A phenylalanine on one helix, with arginine-rich loops nearby, marked the binding site on the target, a bacterial DUF433 domain-containing protein. The design set against it was a 90-residue minibinder.

Target sequence: MTTTYQNGTTTQNGAAEQPGELVRELYGGEIYEYYPLGKYIVRAPGVCGGRPTFKYTRLEPSVILAQLSFGRTVAEVVAAYQPSRVTVEGVYEAVKLANQAFMALHRTALPQPEEPELALP

Starting binder: SPLTPKEQELYDAFEKIFLEIVETGDVDLARALFKKLLTLDLTQITIAQKVFEKLKSEGRFDNADEDIKQHLIGFDWIMSVRVKNLKAQQ

In silico complex, binder last:
Amino acid sequence: MTTTYQNGTTTQNGAAEQPGELVRELYGGEIYEYYPLGKYIVRAPGVCGGRPTFKYTRLEPSVILAQLSFGRTVAEVVAAYQPSRVTVEGVYEAVKLANQAFMALHRTALPQPEEPELALP
Amino acid sequence: SPLTPKEQELYDAFEKIFLEIVETGDVDLARALFKKLLTLDLTQITIAQKVFEKLKSEGRFDNADEDIKQHLIGFDWIMSVRVKNLKAQQ
């Protein structure tokens, strides 16, 4: 029996949901464990619930991407977060990952909703 | 000018949330608040900004841990740009 309770099978469409290999590094005298999503962005167990963060931080790329979407430039955002681990290259990696997720989410035709989405309060 | 009762309720709610984030260091609560700030209307975001600026002026963020200070950077900027953009839409 599948674990799906909804209409249709929760079949993976081959999206990039598979984590990479767990990496362990010595950082600042302590072990830092993570699954790389790229060079700069990781999923670290026990950090932000395992959601993507910039490596060595508790800062989620989603916060940076939202600021870009409101017109903050890459240079401005990097300067604002000094001396954190937010670099130009890291921000571009966040954009690349966001584009991959966007294409994966919207690659199929619009489905009919299974039930109405609840309105915001 | 004085706040209406509804505006005061919003003001008190935002004040409580900002202080809870700073006092507890809860980055998940900070994430939830950031997401909410993306959707607020002009009245709501203006009140949130007023609260933020007041708490900042009172030094209530000064002793926040580094992770929270990083989140406060995002709050500050997103409220500023959204107030500006929403006012431009009238």

Nothing was measured in a laboratory: a model predicted the structures, and its rating of each interface decided the outcomes.

At the start, the binder's second and fourth helices met that phenylalanine, Phe70, and its surroundings, while charged binder side chains paired with the target's Arg51, Arg58 and Glu60. Edits were carried forward only when they improved on the running best.

## Trial 1: W77Y and I78T

On binder helix 4, Trp77 lay against the target's Gln67, Phe70 and Arg72, and Ile78 also touched Phe70. The variant ranked lower than the starting design. The model could not place it with confidence, so a loss of nonpolar cover for Phe70 was only a possible explanation.

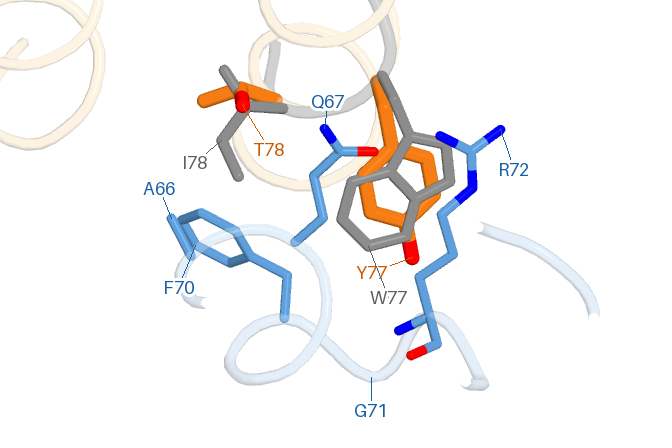
W77Y and I78T near target Gln67, Phe70 and Arg72, with old side chains in gray, new ones in orange and target residues in blue. These views use one predicted model apiece and draw its polar contacts as dashes; some don't hold up in repeat predictions, and the text doesn't count them.

## Trial 2: Q70D

The binder's Gln70, on helix 4, rested against target Tyr81. Aspartate was strongly favored by the calculation, and the variant became the running best.

Asp70 kept that contact, reached target Leu59 and formed a salt bridge with Arg85. Binder Asp67 gained a hydrogen bond to the backbone of target Arg58, while binder Gly74 lost its backbone bond to Tyr81. Pairing a short acid with the loop's arginine probably supplied the gain.

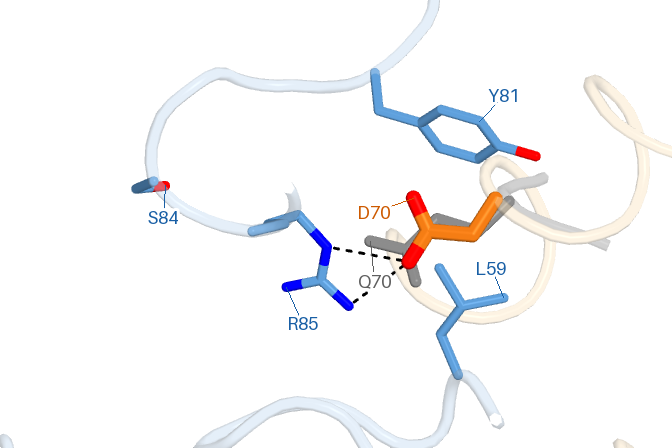
Q70D beside target Leu59, Tyr81 and Arg85.

## Trial 3: V27L, E66K and D70E

Binder Val27, on helix 2, touched target Arg58. On helix 4, Glu66 grazed target Gln82 and Arg85, and Asp70 held the new salt bridge. The variant scored far below the running best and had no reliable placement. Lysine may have repelled Arg85, or the longer acid may have fitted poorly, but the edits could not be separated.

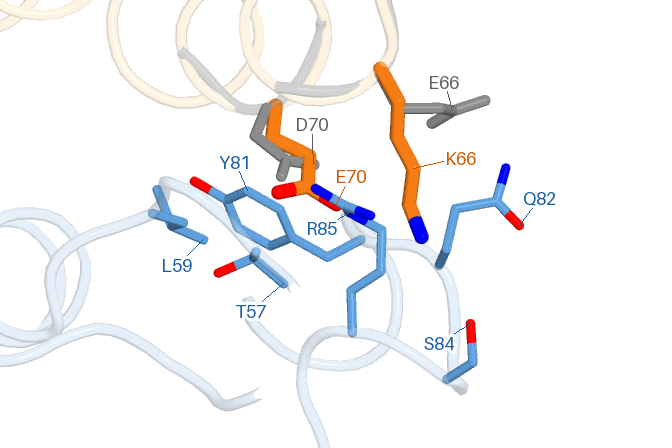
D70E and E66K, laid onto the earlier design's pose, near target Tyr81, Gln82 and Arg85.

## Trial 4: R31S

Arg31, on binder helix 2, formed a salt bridge with target Glu60 but also lay against the like-charged Arg51. Serine ranked about level and was not kept. It hydrogen-bonded to Glu60, and binder Trp77 lost touch with target Gly71. Giving up an attraction and a repulsion together may have left the balance unchanged.

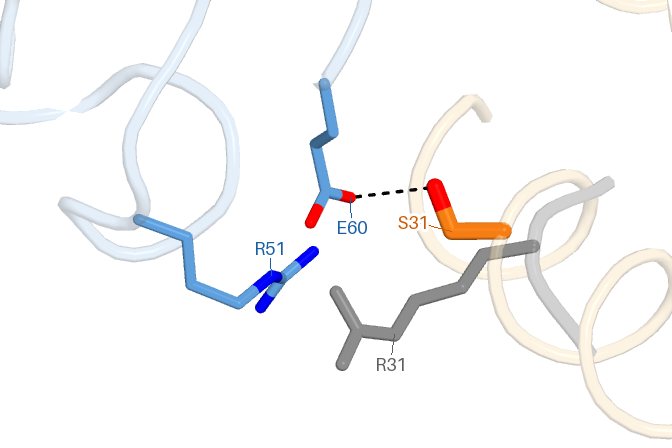
R31S beside target Arg51 and Glu60.

## Trial 5: D41S and E66Q

Asp41 sat in a binder loop with no lasting target contact, while Glu66 only brushed the target's Gln82 and Arg85. The pair ranked higher, and both edits were carried forward.

Gln66 settled against both target residues and hydrogen-bonded to Gln82, and binder His71 regained contact with target Leu59. Ser41 still had no partner, making the neutral amide the likelier contributor, although neither edit was tested alone.

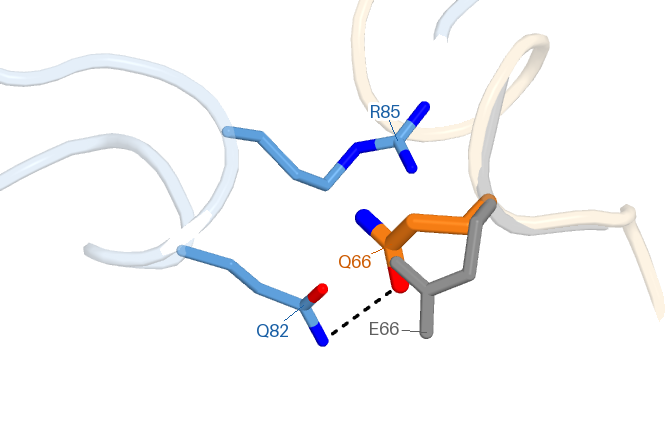
E66Q beside target Gln82 and Arg85.

## Trial 6: R31Y

Binder Arg31 still lay against the opposite charges of target Arg51 and Glu60. With tyrosine there, the design was more likely to bind, by the model, and became the running best.

The ring lay against target Glu60, Ser62 and Val63, with a hydrogen bond to Ser62, and binder Leu38 made contact with target Ala66. Since serine had removed the charge without benefit, tyrosine's added packing and hydrogen bond seemed the better explanation.

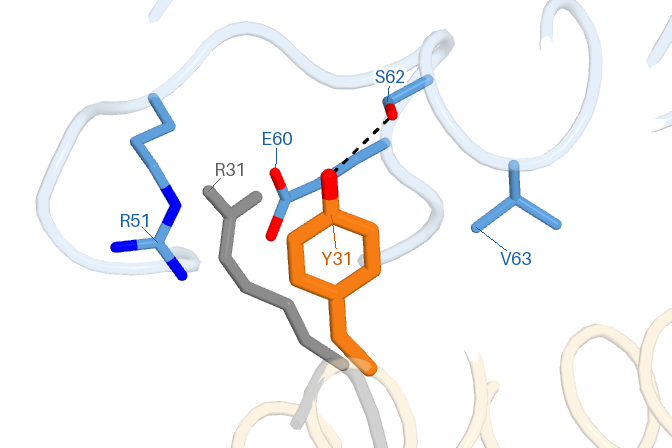
R31Y among target Arg51, Glu60, Ser62 and Val63.

## Trial 7: D28E, W77R and N85H

Binder Asp28, on helix 2, paired with target Arg51. On helix 4, Trp77 covered target Gln67, Phe70, Gly71 and Arg72, and Asn85 skimmed Phe70. The combination was strongly disfavored by the calculation.

Glu28 preserved the salt bridge and His85 reached Phe70. Arg77, however, lost Phe70 and Gly71 and put a positive charge beside Arg72. That exchange plausibly outweighed the new hydrogen bonds in the complex, though it was not isolated.

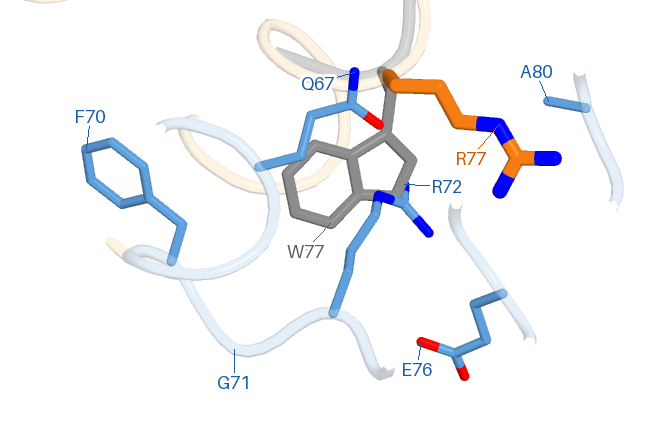
W77R near target Gln67, Phe70, Gly71 and Arg72.

## Trial 8: I78W

The binder's Ile78 leaned on target Phe70. Tryptophan in its place scored far below the running best. The larger ring touched target Ala66 as well as Phe70, but binder Leu38 lost both, and binder Val81 lost Phe70. It apparently crowded its neighbors off the nonpolar patch they had shared.

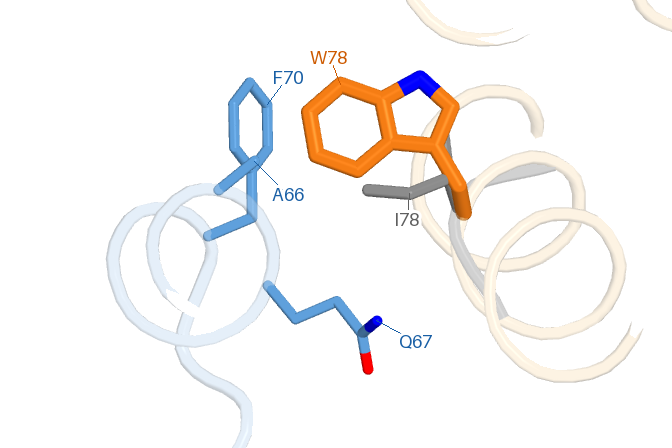
I78W beside target Ala66, Gln67 and Phe70.

## Trial 9: F34L and Q66I

Phe34, on binder helix 2, covered target Val63 and Ala66, while binder Gln66 hydrogen-bonded to target Gln82. The variant ranked much lower.

Leu34 touched target Ser62 and Val63 but missed Ala66, and Ile66 retained only target Arg85. Binder Tyr31 also lost its hydrogen bond to Ser62. Either leucine's shorter reach or the missing amide could have been responsible.

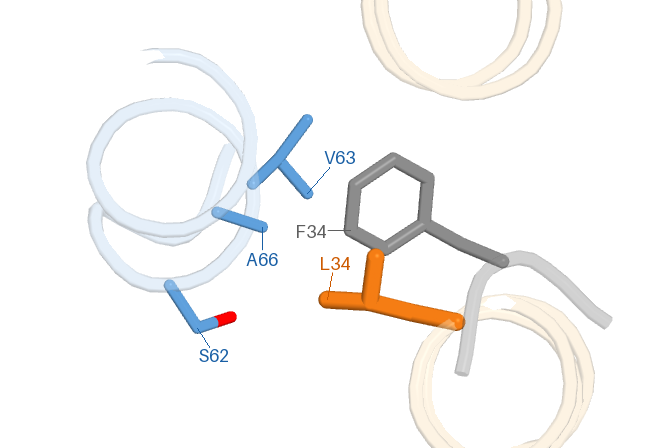
F34L beside target Ser62, Val63 and Ala66.

## Trial 10: F34V

Here the binder ring spanning target Val63 and Ala66 was replaced on its own. The edit was expected to hurt binding greatly. Valine scarcely reached Val63, and Ala66 lost contact with both this position and binder Leu38. These small target side chains seemed to need a large partner to fill the space between the helices.

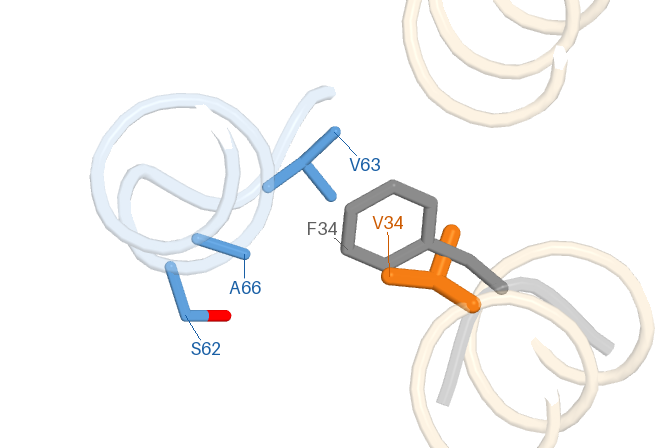
F34V near target Ser62, Val63 and Ala66.

## Trial 11: K6E, S57K and G74A

The binder's Lys6, on helix 1, and Ser57, on helix 3, had no regular target partners. Gly74, on helix 4, lightly touched target Gln67 and Tyr81. The variant scored above the running best, and all three edits were kept.

Ala74 added a faint contact with target Val63, and binder Asp70 gained a backbone hydrogen bond to Tyr81. Glu6 and Lys57 stayed out of the interface. Alanine may have steadied the helix, as it often does when replacing glycine, but the contacts did not settle which edit mattered.

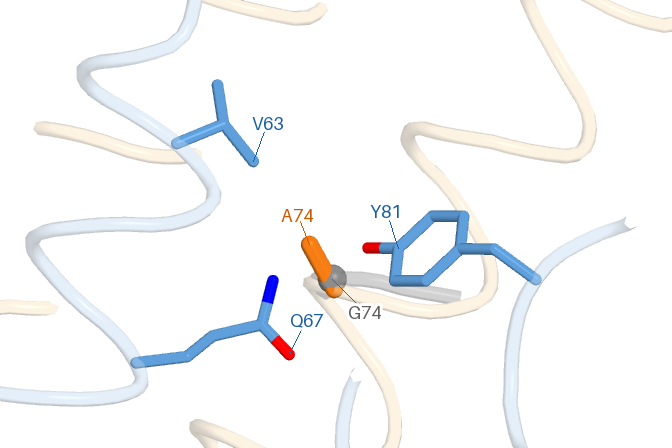
G74A near target Val63, Gln67 and Tyr81.

## Trial 12: I78Q

Binder Ile78 belonged to the cluster around target Phe70. Glutamine was disfavored by the calculation. It still touched the ring, but binder Arg82 no longer did, and binder Tyr31 loosened from target Ser62. A polar amide was probably a poorer match for this patch than a compact hydrocarbon.

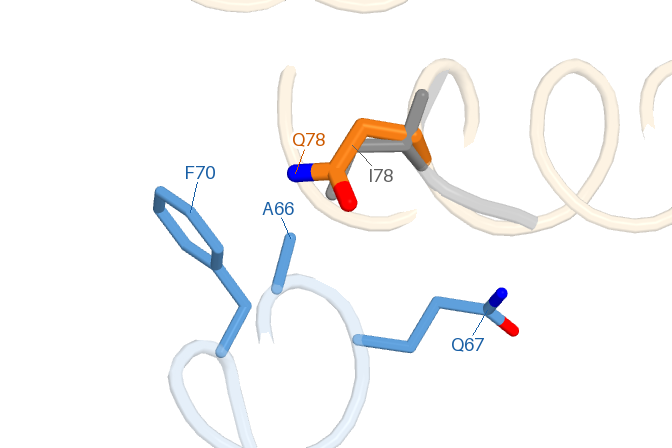
I78Q beside target Ala66, Gln67 and Phe70.

## Trial 13: D70K and W77Y

Binder Asp70 lay against target Leu59 and Tyr81 and paired with Arg85, while binder Trp77 covered target Gln67, Phe70, Gly71 and Arg72. The variant was far less likely to bind, by the model.

Lys70 kept the packing but not the salt bridge, and binder Gln66 lost target Gln82 and Arg85. Tyr77 traded packing against Phe70 and Gly71 for hydrogen bonds to the target backbone. Both the reversed charge and the smaller ring may have contributed.

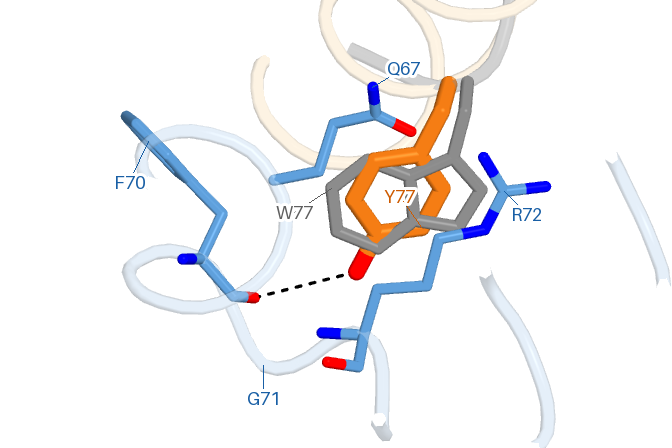
W77Y near target Gln67, Phe70, Gly71 and Arg72.

## Trial 14: Q8E

Gln8, on binder helix 1, made no persistent contact with the target. Glutamate scored about the same and was not retained. It made no contact either, so the added charge presumably lay too far away to matter.

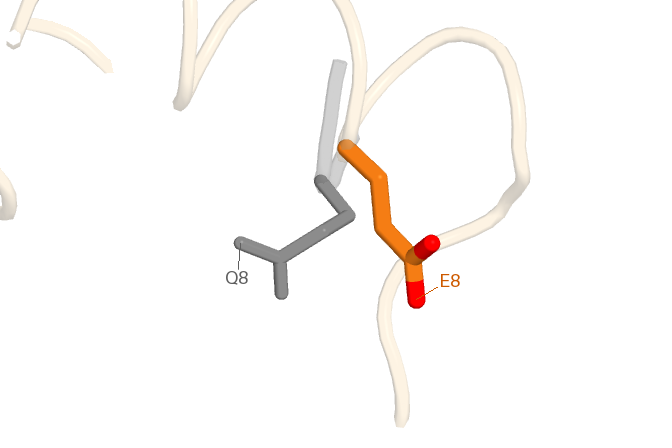
Q8E, with no target residue near enough to be drawn.

## Trial 15: Y31F, F34I and D70H

Binder Tyr31 hydrogen-bonded to target Ser62, Phe34 covered target Val63 and Ala66, and Asp70 paired with target Arg85. Together the edits ranked far lower than the running best.

Phe31 stayed packed without the hydrogen bond, Ile34 missed Ala66, and His70 formed no salt bridge. Binder Gln66 again lost its partners. These losses echoed earlier trials, but their individual shares remained unknown.

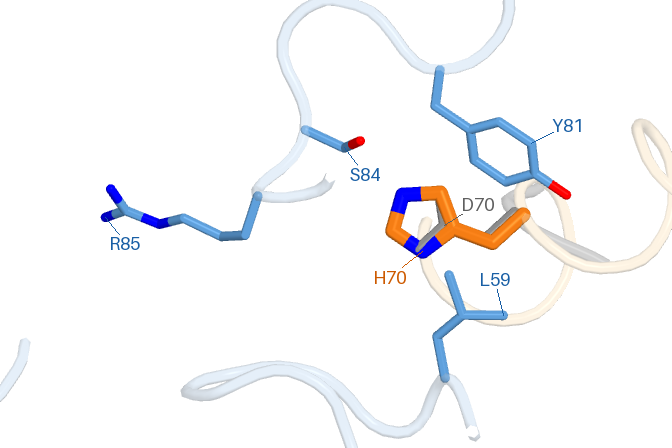
D70H among target Leu59, Tyr81, Ser84 and Arg85.

## Trial 16: I73V and I78V

On binder helix 4, Ile73 rested on target Ala80 and Tyr81, and Ile78 on target Phe70. Shortening both scored below the running best. Val73 kept its partners, whereas Val78 lost Phe70 and merely grazed target Gln67. This suggested position 78 as the cause, without isolating it.

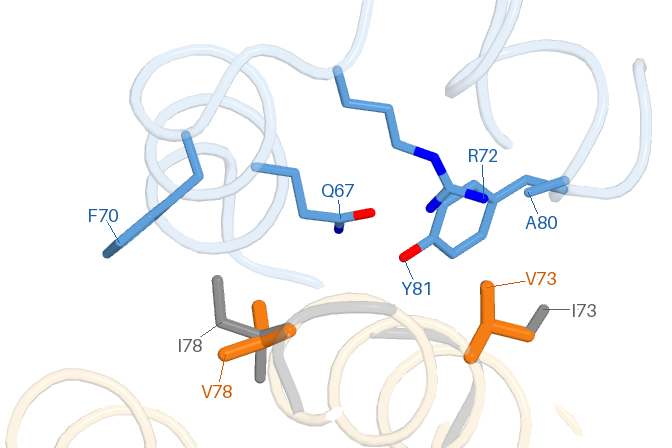
I73V and I78V near target Gln67, Phe70, Ala80 and Tyr81.

## Trial 17: V51A

Val51 lay on binder helix 3, outside the interface. The calculation was essentially indifferent to alanine, and valine stayed. Ala51 also had no target partner, and the modelled fold apparently tolerated the smaller side chain.

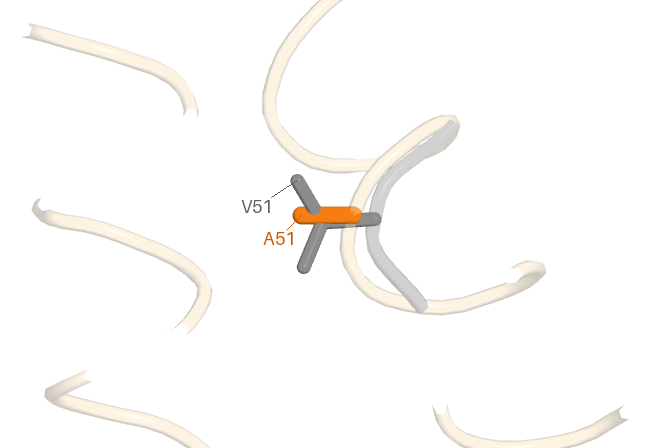
V51A, with no target residue close enough to show.

## Trial 18: D28F, D67E and I73L

Binder Asp28 paired with target Arg51. On helix 4, Asp67 formed salt bridges with target Arg58 and Arg85 and bonded to the Arg58 backbone, while Ile73 touched target Ala80 and Tyr81. The set was heavily disfavored by the calculation. Disrupted charge pairing was a plausible cause, but the predicted arrangement was too uncertain to show it.

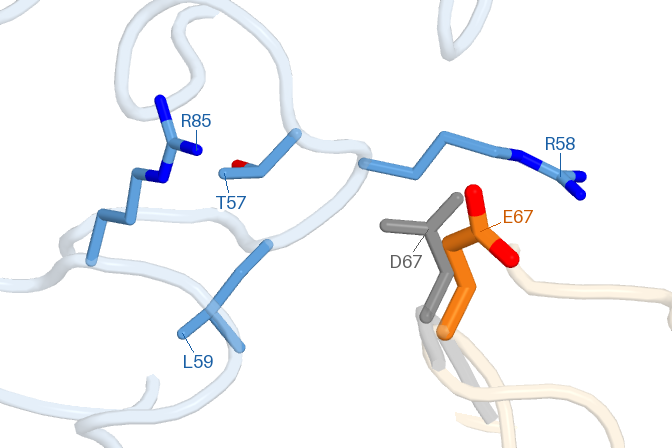
D67E, laid onto the earlier design's pose, near target Arg58, Leu59 and Arg85.

## The resulting design and the target's preferences

The overall best was the design from trial 11, which carried K6E, R31Y, D41S, S57K, E66Q, Q70D and G74A. It ranked far higher than the start, and its interface was predicted with confidence.

Final binder: SPLTPEEQELYDAFEKIFLEIVETGDVDLAYALFKKLLTLSLTQITIAQKVFEKLKKEGRFDNADQDIKDHLIAFDWIMSVRVKNLKAQQ

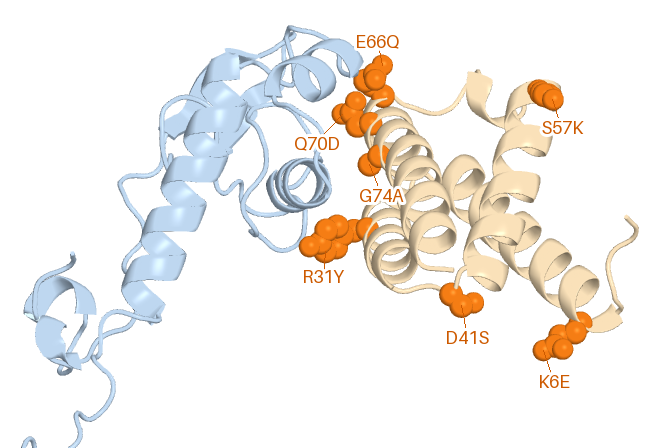
The whole final complex, with the target in pale blue, the binder in pale orange and side chains that differ from the start as orange spheres.

Opposite the target's arginine-rich loops, the predictions favored short acids. The clearest case was binder Asp70, paired with target Arg85. Binder Asp28 also met target Arg51, and Asp65 and Asp67 met target Arg58, although their separate worth was untested. At binder position 66, a neutral glutamine bonded to target Gln82 appeared to suit the site.

Along the target's helix, the predictions favored closely fitted packing: a tyrosine at binder position 31 for target Ser62 and Val63, and a phenylalanine at 34 to reach target Ala66. Around target Phe70, they favored a medium-sized nonpolar isoleucine at 78 and, on the evidence of combined edits only, a broad tryptophan at 77, with binder Leu38, Val81 and Arg82 completing the cluster.

The changes to avoid, by the model, were a smaller side chain at binder position 34 and a bulky or polar one at 78. Every combination that replaced Asp70 or Trp77 also ranked lower, including those that brought a positive charge toward the target's arginines.